The target is a zinc transport system ATP-binding protein from Actinomycetes, possibly a single domain of it: MPERESTTREAAPGPAQEAVIALRGATATLGARPVLRGVDLTVRRGEVVALLGANGSGKSTAVRSVIGQVPLTGGSVELFGTELRRFRRWGRIGYVPQRTTAAGGVPATIREVVASGRLSRTGLRWPGKADRAAVERAIELVGLADRAKDSVSALSGGQHQRVLIARALASEPELLIMDEPMAGWTWPARRSWPRPCASRWRSAPPCCWCCTSWARWSR

The starting design is a 93-residue minibinder: MSLDEKLEEAKKLFFPLLEIAEEAIEKDPNALVILRLKIEEDEDGDSFSLYNELRIRTSDGTEITIEKWAVVYRDSIKIRERLRIRKRKKKKQ

In silico complex, binder last:
Amino acid sequence: MPERESTTREAAPGPAQEAVIALRGATATLGARPVLRGVDLTVRRGEVVALLGANGSGKSTAVRSVIGQVPLTGGSVELFGTELRRFRRWGRIGYVPQRTTAAGGVPATIREVVASGRLSRTGLRWPGKADRAAVERAIELVGLADRAKDSVSALSGGQHQRVLIARALASEPELLIMDEPMAGWTWPARRSWPRPCASRWRSAPPCCWCCTSWARWSR
Amino acid sequence: MSLDEKLEEAKKLFFPLLEIAEEAIEKDPNALVILRLKIEEDEDGDSFSLYNELRIRTSDGTEITIEKWAVVYRDSIKIRERLRIRKRKKKKQ
């Protein structure tokens, strides 16, 4: 296949945007088993990056290494240009974990779960109007606005996933990381573009997207 | 151009790469695949740019990179493609 000429508008190669994730030569083990074997991953502002692979390929371990849940045995991680061990601004990152191991069986409404995503912003103060507005916007983005007062225990698995995504969005992150297996949908039949990515195409977004698998959005 | 129309054009470029990724994973369950998408609107709003990159690292150390660029105008699409295949040394294992 011959290489096709790039139609280079001088705006296209603009200055390298700051990498919001830089994983370089990353190695990691779980127990004695090597899982990451020299992985390179760079995510920049304005990008959507999907990390794909079979179960056991290391995709979830790569995501967890980026957020400090799995230590690297070699290589490096930077977030927003800062080494992971020095990174402190976790409110800039929204994280959706692979199947929550939610700490409590405490009954909670959708609004209450999503509101917990504001804790990185509120600290020790009471939530204000801006915090409540951010929570309501996040719930609306995932299509659950009419059910915000419902208990999360009443939700389907897909709706519960949307609650977790809304929780991550409530912090108004500059980077959204989703660690989801492809379980629960088949690849060709479940192709859909995440709505939060689509709603941010025009402007320099307050968040960049990185996900390990596609999640189905519906509204 | 509406947001929905922009999304449909993006899907036309993106999903063929996803199919290649699925095939690569079936053939090599230890492969790691990175699919990158960047979407930018031009300042004047007359067009938008799509950049898609599929990068496959097979278990034997081969890296395959497929790039697709497109600039989408109201009445036309200009598409550019590039394929690169590199072998990496096994020292990374």

The site centres on a target strand containing Val48, Ala50 and Leu52. The binder's first strand pairs with it through backbone hydrogen bonds, while the binder's first helix rests against target residues including Arg191, Trp193 and Trp201. Every structure and effect on binding described here comes from computation, with nothing measured. All replacements are in the binder, and each variant is built on the running best and compared with it.

What happens on changing lysine 11 to arginine?

Predicted affinity holds steady, so the starting design stays. This helix position goes from grazing the target's Trp193 to grazing Arg191, and binder Leu3 picks up target Ser199. Keeping the charge at such a marginal contact plausibly changes little.

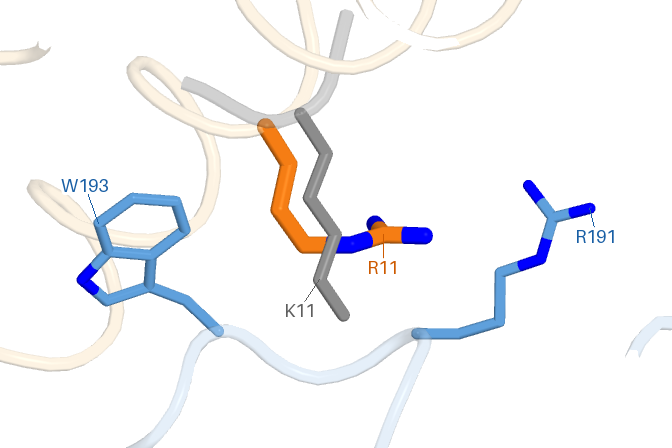
Lysine 11 to arginine beside target Arg191 and Trp193, with the old side chain gray, the new one orange and target residues blue. Here and below, any dashes link polar atoms that lie close in one sampled model; only those that persist from model to model count as bonds in the text.

What about glutamate 22 to leucine, arginine 80 to serine and lysine 92 to glutamine together?

The variant ranks about level and is not kept. In the helix, Glu22 only brushes target Trp187, whereas leucine lies against Trp214 and Trp217. Ser80, on the fourth strand, turns a faint contact with target Thr8 into a hydrogen bond and meets Glu10. Loop position 92 stays free. These added contacts bring no evident net benefit.

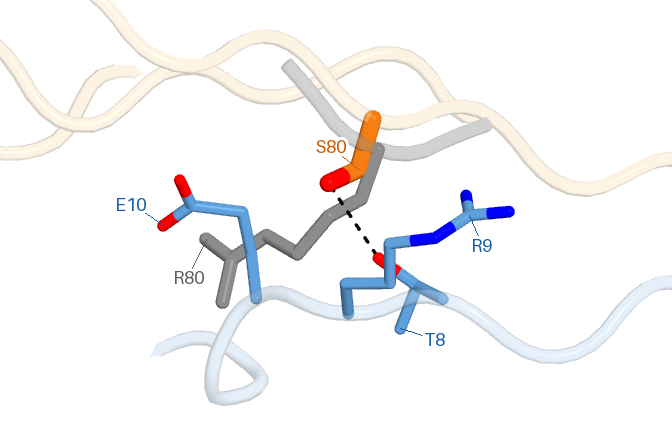
Arginine 80 to serine near target Thr8, Arg9 and Glu10, with the old binder laid onto the new pose.

How does the design respond to alanine 10 to tyrosine, arginine 36 to threonine and arginine 80 to glutamine?

The predicted effect is neutral, and none is retained. On the pairing strand, Thr36 still touches target Glu47 and Val49 but loses arginine's salt bridge to Glu47 and hydrogen bond to the Thr42 backbone. Gln80 hydrogen-bonds to target Glu10, perhaps compensating as the binder repositions. Helix position 10 engages nothing either way.

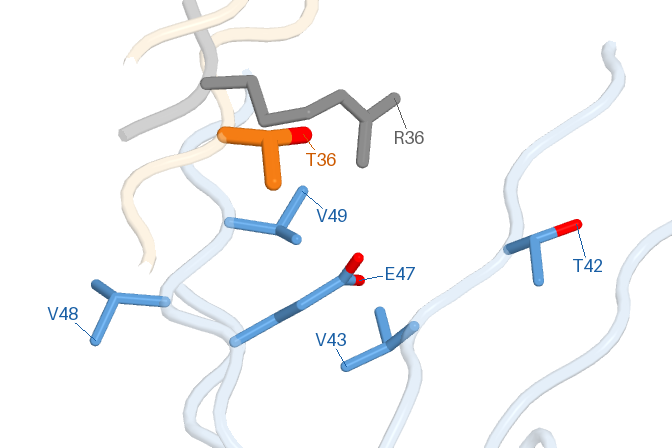
Arginine 36 to threonine with target Thr42, Val43, Glu47, Val48 and Val49.

What does leucine 37 to glutamate do on its own?

It is predicted to boost binding, and this variant becomes the running best. Position 37 keeps its backbone hydrogen bond to target Val48, and the glutamate now also rests against Trp193 and hydrogen-bonds to it. A carboxylate can accept a bond from tryptophan's ring NH, as leucine's side chain cannot, which may explain the gain. The binder also resettles: its Leu35 reaches Trp193 and its Glu22 reaches Trp214, while its Ile34 leaves target Leu51.

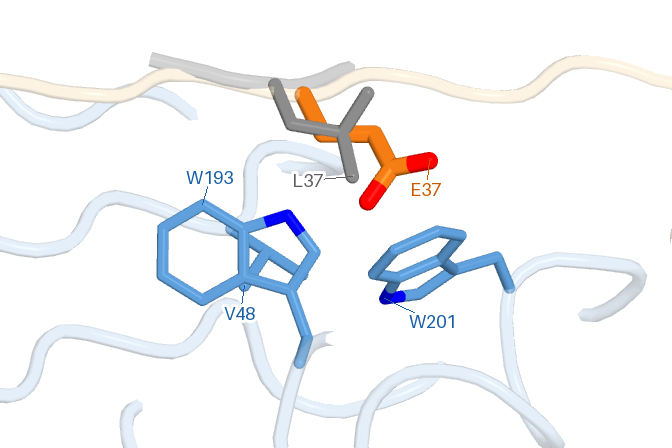
Leucine 37 to glutamate with target Val48, Trp193 and Trp201.

What follows from isoleucine 25 to valine, valine 33 to phenylalanine and glutamate 41 to tryptophan?

Predicted affinity falls, so the running best stands. In the helix, the shorter Val25 keeps target Trp214 but loses Leu52, Gly53 and Ala54. On the strand, Phe33 preserves the pairing with Leu52 and adds Gly53, while Trp41 trades a salt bridge with target Arg202 for contact with Arg200. Binder Leu35 and Glu37 also pull away from Trp193. Any of these changes could contribute.

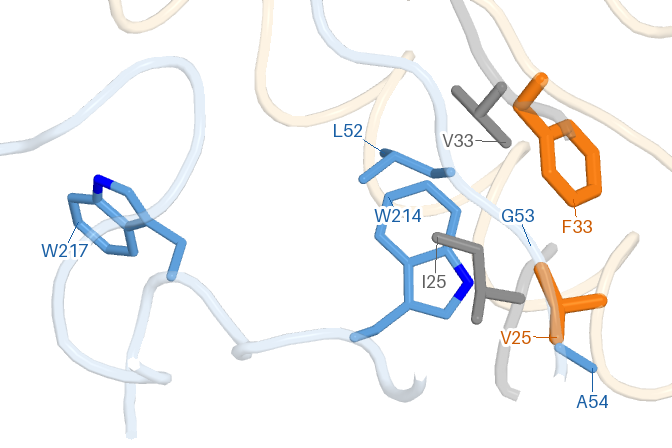
Valine 33 to phenylalanine and isoleucine 25 to valine with target Leu52, Gly53, Ala54, Trp214 and Trp217.

How do phenylalanine 48 to tyrosine, arginine 57 to histidine and lysine 92 to serine fare?

The ranking hardly moves, and they are dropped. On the second strand, Arg57 hydrogen-bonds to the backbone of target Arg37 and Gly38, whereas the shorter histidine just skims Asp40. Tyr48 loses a faint contact with target Arg202, and position 92 remains unengaged. The arginine's bonds appear dispensable here.

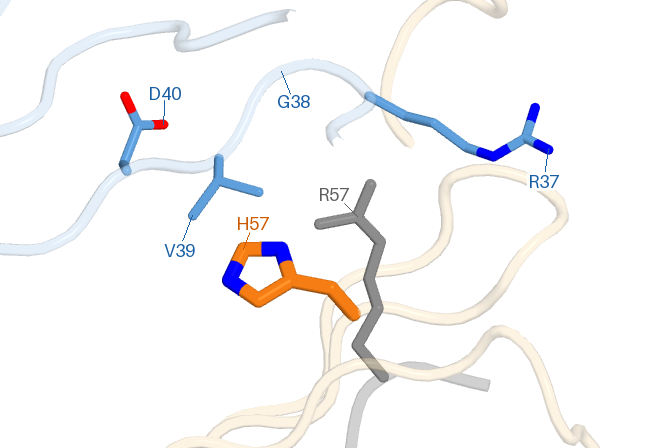
Arginine 57 to histidine with target Arg37, Gly38, Val39 and Asp40.

What comes of leucine 18 to methionine, glutamate 22 to leucine and lysine 38 to aspartate?

This variant ranks far lower and is discarded. Lys38, on the pairing strand, lies against target Gly46 and Glu47; aspartate loses Gly46 and sets a negative charge next to Glu47. That repulsion is a plausible cause, though it is not tested alone. In the helix, Met18 moves from target Arg191 to Trp187 and Trp214, Leu22 adds Trp217, and Ile25 loses Trp214.

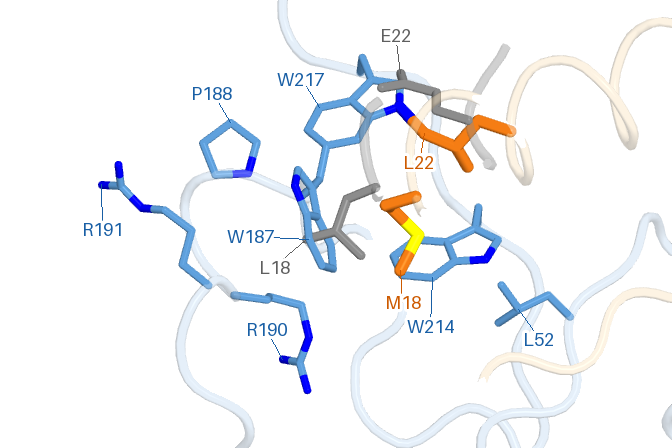
Leucine 18 to methionine and glutamate 22 to leucine with target Leu52, Trp187, Pro188, Arg190, Arg191, Trp214 and Trp217.

What is the effect of glutamate 22 to phenylalanine, glutamate 37 to aspartate and isoleucine 39 to tryptophan?

The set is expected to hurt binding and is not adopted. Asp37 keeps the backbone bond to target Val48 but no longer reaches Trp193, probably because it is one carbon shorter. Phe22 extends from target Trp214 to Trp187 and Trp217, and Trp39 brings an idle strand position onto Val48 and Ala198. The extra aromatic contact does not rescue the combination.

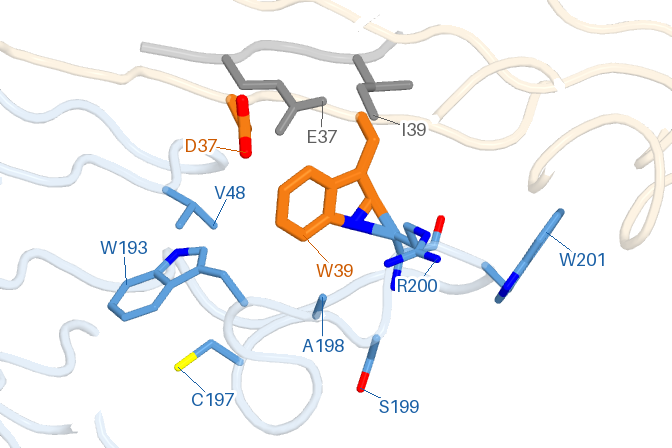
Glutamate 37 to aspartate and isoleucine 39 to tryptophan with target Val48, Trp193 and Cys197 through Trp201.

Where do lysine 11 to valine, alanine 21 to tyrosine and isoleucine 25 to leucine lead?

The predicted effect is negative, leaving the running best unchanged. Helix positions 11 and 21 have no lasting target contact before or after. Leu25, like valine earlier, keeps target Trp214 but loses Leu52, Gly53 and Ala54, suggesting that isoleucine's shape matters. The binder slides, gaining target Trp187 and Pro188 while its Leu35 and Glu37 leave Trp193.

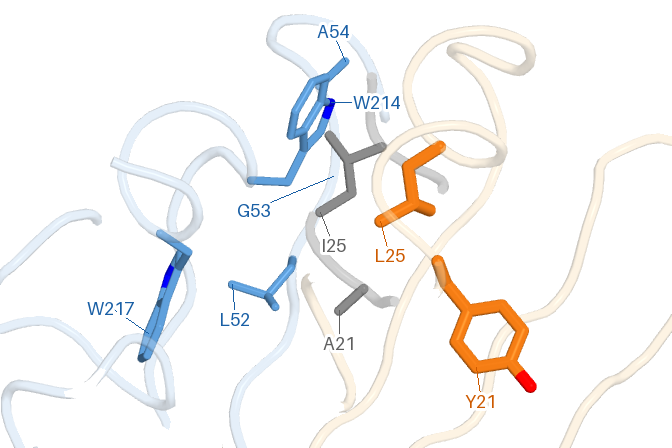
Isoleucine 25 to leucine and alanine 21 to tyrosine with target Leu52, Gly53, Ala54, Trp214 and Trp217.

What about glutamate 22 to proline, lysine 38 to valine and lysine 92 to alanine?

Together they are predicted to diminish binding and are set aside. Val38 still touches target Glu47 but loses Gly46 and offers no complementary charge. Pro22 adds target Trp217 to Trp214, although proline may strain the helix. Position 92 stays clear of the target, and binder Trp69 gains target Arg9.

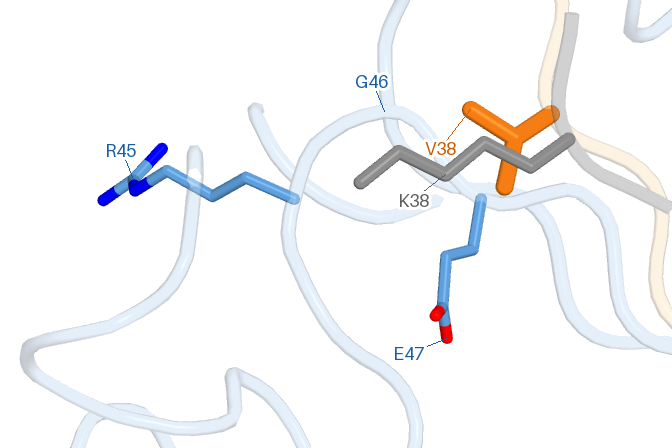
Lysine 38 to valine with target Arg45, Gly46 and Glu47.

What happens with leucine 35 to alanine alone?

Predicted affinity is essentially unchanged, and leucine stays. Alanine keeps the backbone bond to target Ala50 but gives up Leu52 and Trp193. As the binder adjusts, its Glu37 loses packing against Trp193 and its Glu41 loses the Arg202 salt bridge. Backbone pairing may matter more here than these side-chain contacts.

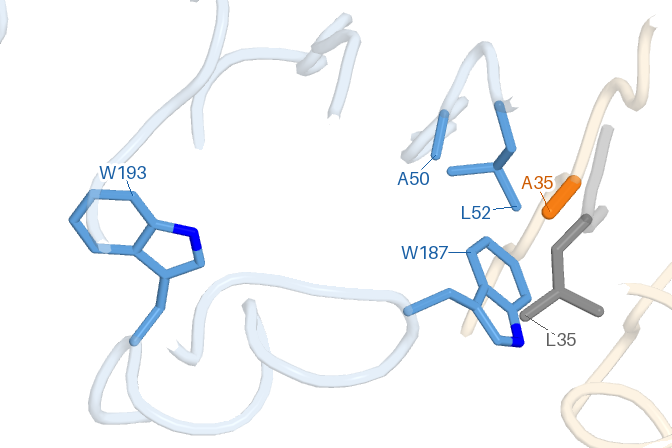
Leucine 35 to alanine with target Ala50, Leu52, Trp187 and Trp193.

How do glutamate 22 to serine, valine 33 to isoleucine and arginine 57 to histidine compare?

They rank alongside the running best without replacing it. Ser22 still meets target Trp214, and Ile33, branched like valine, keeps both the backbone bond and the side-chain contact with Leu52. His57 again gives up arginine's hydrogen bonds, and binder Ile25 loses Leu52, with no evident net cost.

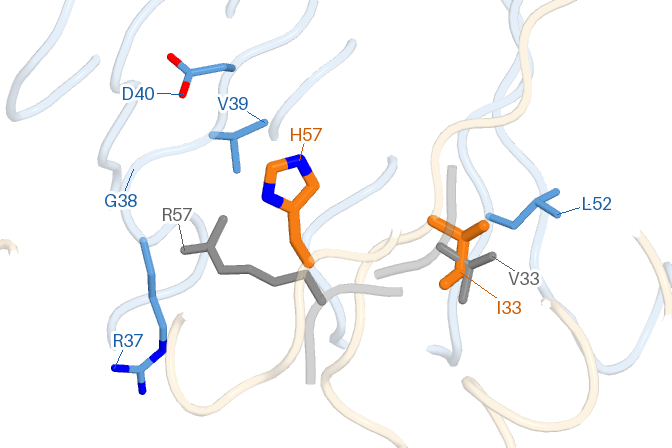
Valine 33 to isoleucine and arginine 57 to histidine with target Arg37 through Asp40 and Leu52.

What results from lysine 11 to arginine, phenylalanine 14 to isoleucine and phenylalanine 15 to tyrosine?

Predicted affinity rises, and all three helix replacements enter the running best. Tyr15 lies against target Arg191 as phenylalanine did, an aromatic ring being a good partner for arginine. Arg11 newly grazes target Pro196, and position 14 has no stable contact either way. The binder reseats, and its Glu8 forms a salt bridge with target Arg195 while its Glu37 stops resting on Trp193. The new seating may explain the gain, but no single replacement can be credited.

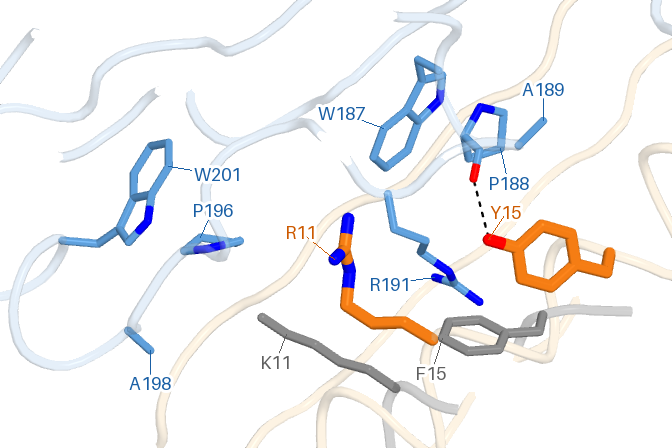
Lysine 11 to arginine and phenylalanine 15 to tyrosine with target Trp187, Pro188, Ala189, Arg191, Pro196, Ala198 and Trp201.

What do leucine 17 to phenylalanine, isoleucine 77 to valine and isoleucine 79 to valine do?

Predicted binding stays much the same, and none is kept. Position 17 in the helix and positions 77 and 79 on the fourth strand remain hydrophobic and off the interface.

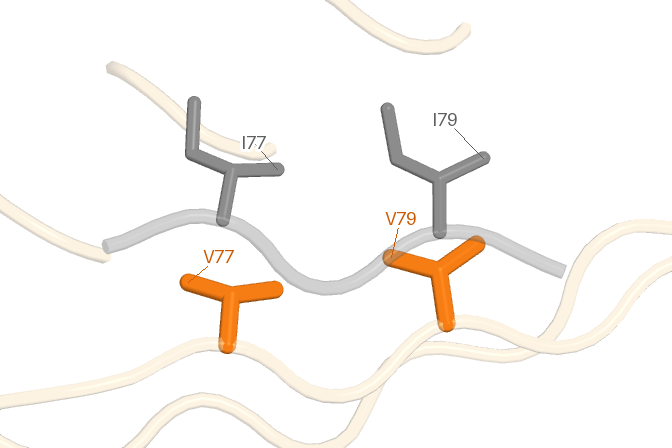
Isoleucine 79 to valine and isoleucine 77 to valine, with no target residue close enough to draw.

And isoleucine 79 to valine by itself?

It ranks about even, so isoleucine stays. The binder moves, but neither side chain engages the target.

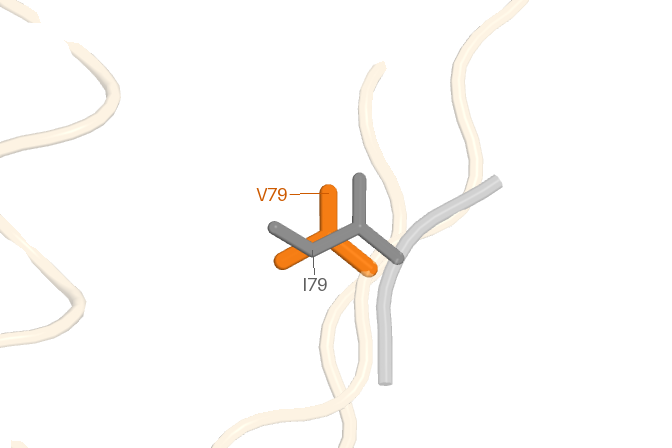
Isoleucine 79 to valine, with no target residue near enough to show.

What does proline 16 to aspartate bring?

The predicted effect is negligible, and proline remains. Neither residue at this helix position holds a target contact. The binder shifts and its Glu8 loses target Arg195, so that salt bridge alone is unlikely to explain the earlier gain.

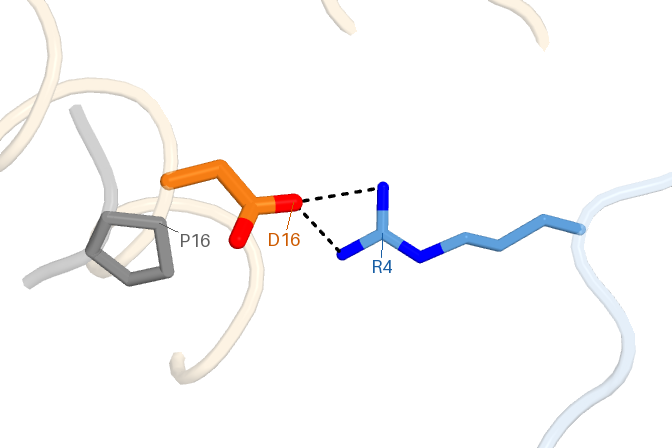
Proline 16 to aspartate near target Arg4.

How does the design fare with lysine 38 to glutamine, isoleucine 39 to methionine and glutamate 40 to aspartate?

It ranks lower, and the running best holds. Along the strand, Gln38 still touches target Glu47 but is uncharged, position 39 still skims Gly46, and position 40 stays free. The binder moves and its Arg36 loses packing against Glu47. Weaker attraction to that glutamate is a possible cause.

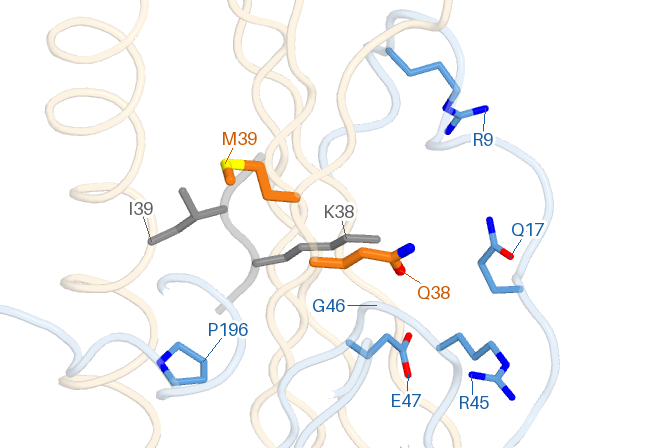
Lysine 38 to glutamine and isoleucine 39 to methionine with target Arg9, Gln17, Arg45, Gly46, Glu47 and Pro196.

The overall best carries lysine 11 to arginine, phenylalanine 14 to isoleucine, phenylalanine 15 to tyrosine and leucine 37 to glutamate. It ranks higher than the start, and its interface is predicted with confidence: MSLDEKLEEARKLIYPLLEIAEEAIEKDPNALVILREKIEEDEDGDSFSLYNELRIRTSDGTEITIEKWAVVYRDSIKIRERLRIRKRKKKKQ

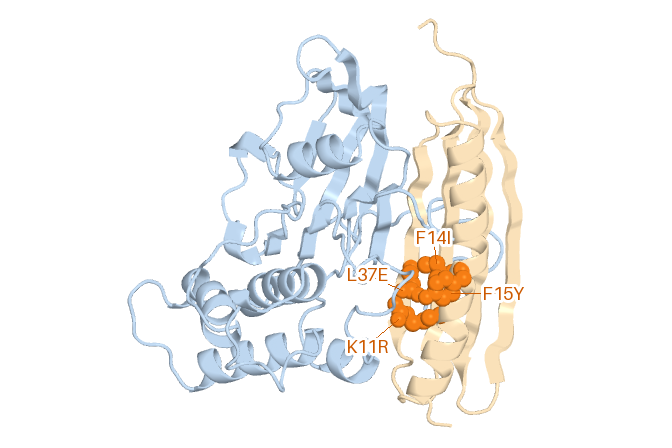
The final complex, with the target pale blue, the binder pale orange and side chains that differ from the start as orange spheres.

The predictions favor a binder whose strand pairs through positions 33, 35 and 37 with target Leu52, Ala50 and Val48. Valine or isoleucine suits 33, and 35 tolerates alanine. Glutamate is preferred to leucine at 37, the only gain isolated to one replacement, although its Trp193 contact does not persist in the final model.

Around that strand, they favor isoleucine at 25 against target Leu52, Gly53 and Ala54, lysine at 38 beside Glu47, and an aromatic ring at 15 against Arg191, ideally as Tyr15 with Arg11 and Ile14. Salt bridges from binder Glu8, Arg36, Glu41 and Arg57 to target Arg195, Glu47, Arg202 and Asp40 complete the modelled interface, though none appears indispensable.

On the evidence of combined replacements, the predictions argue against removing the positive charge at 38, especially reversing it, and against valine or leucine at 25 or aspartate at 37. Adding hydrophobic contact from position 22 to the target's tryptophans never comes with a predicted gain.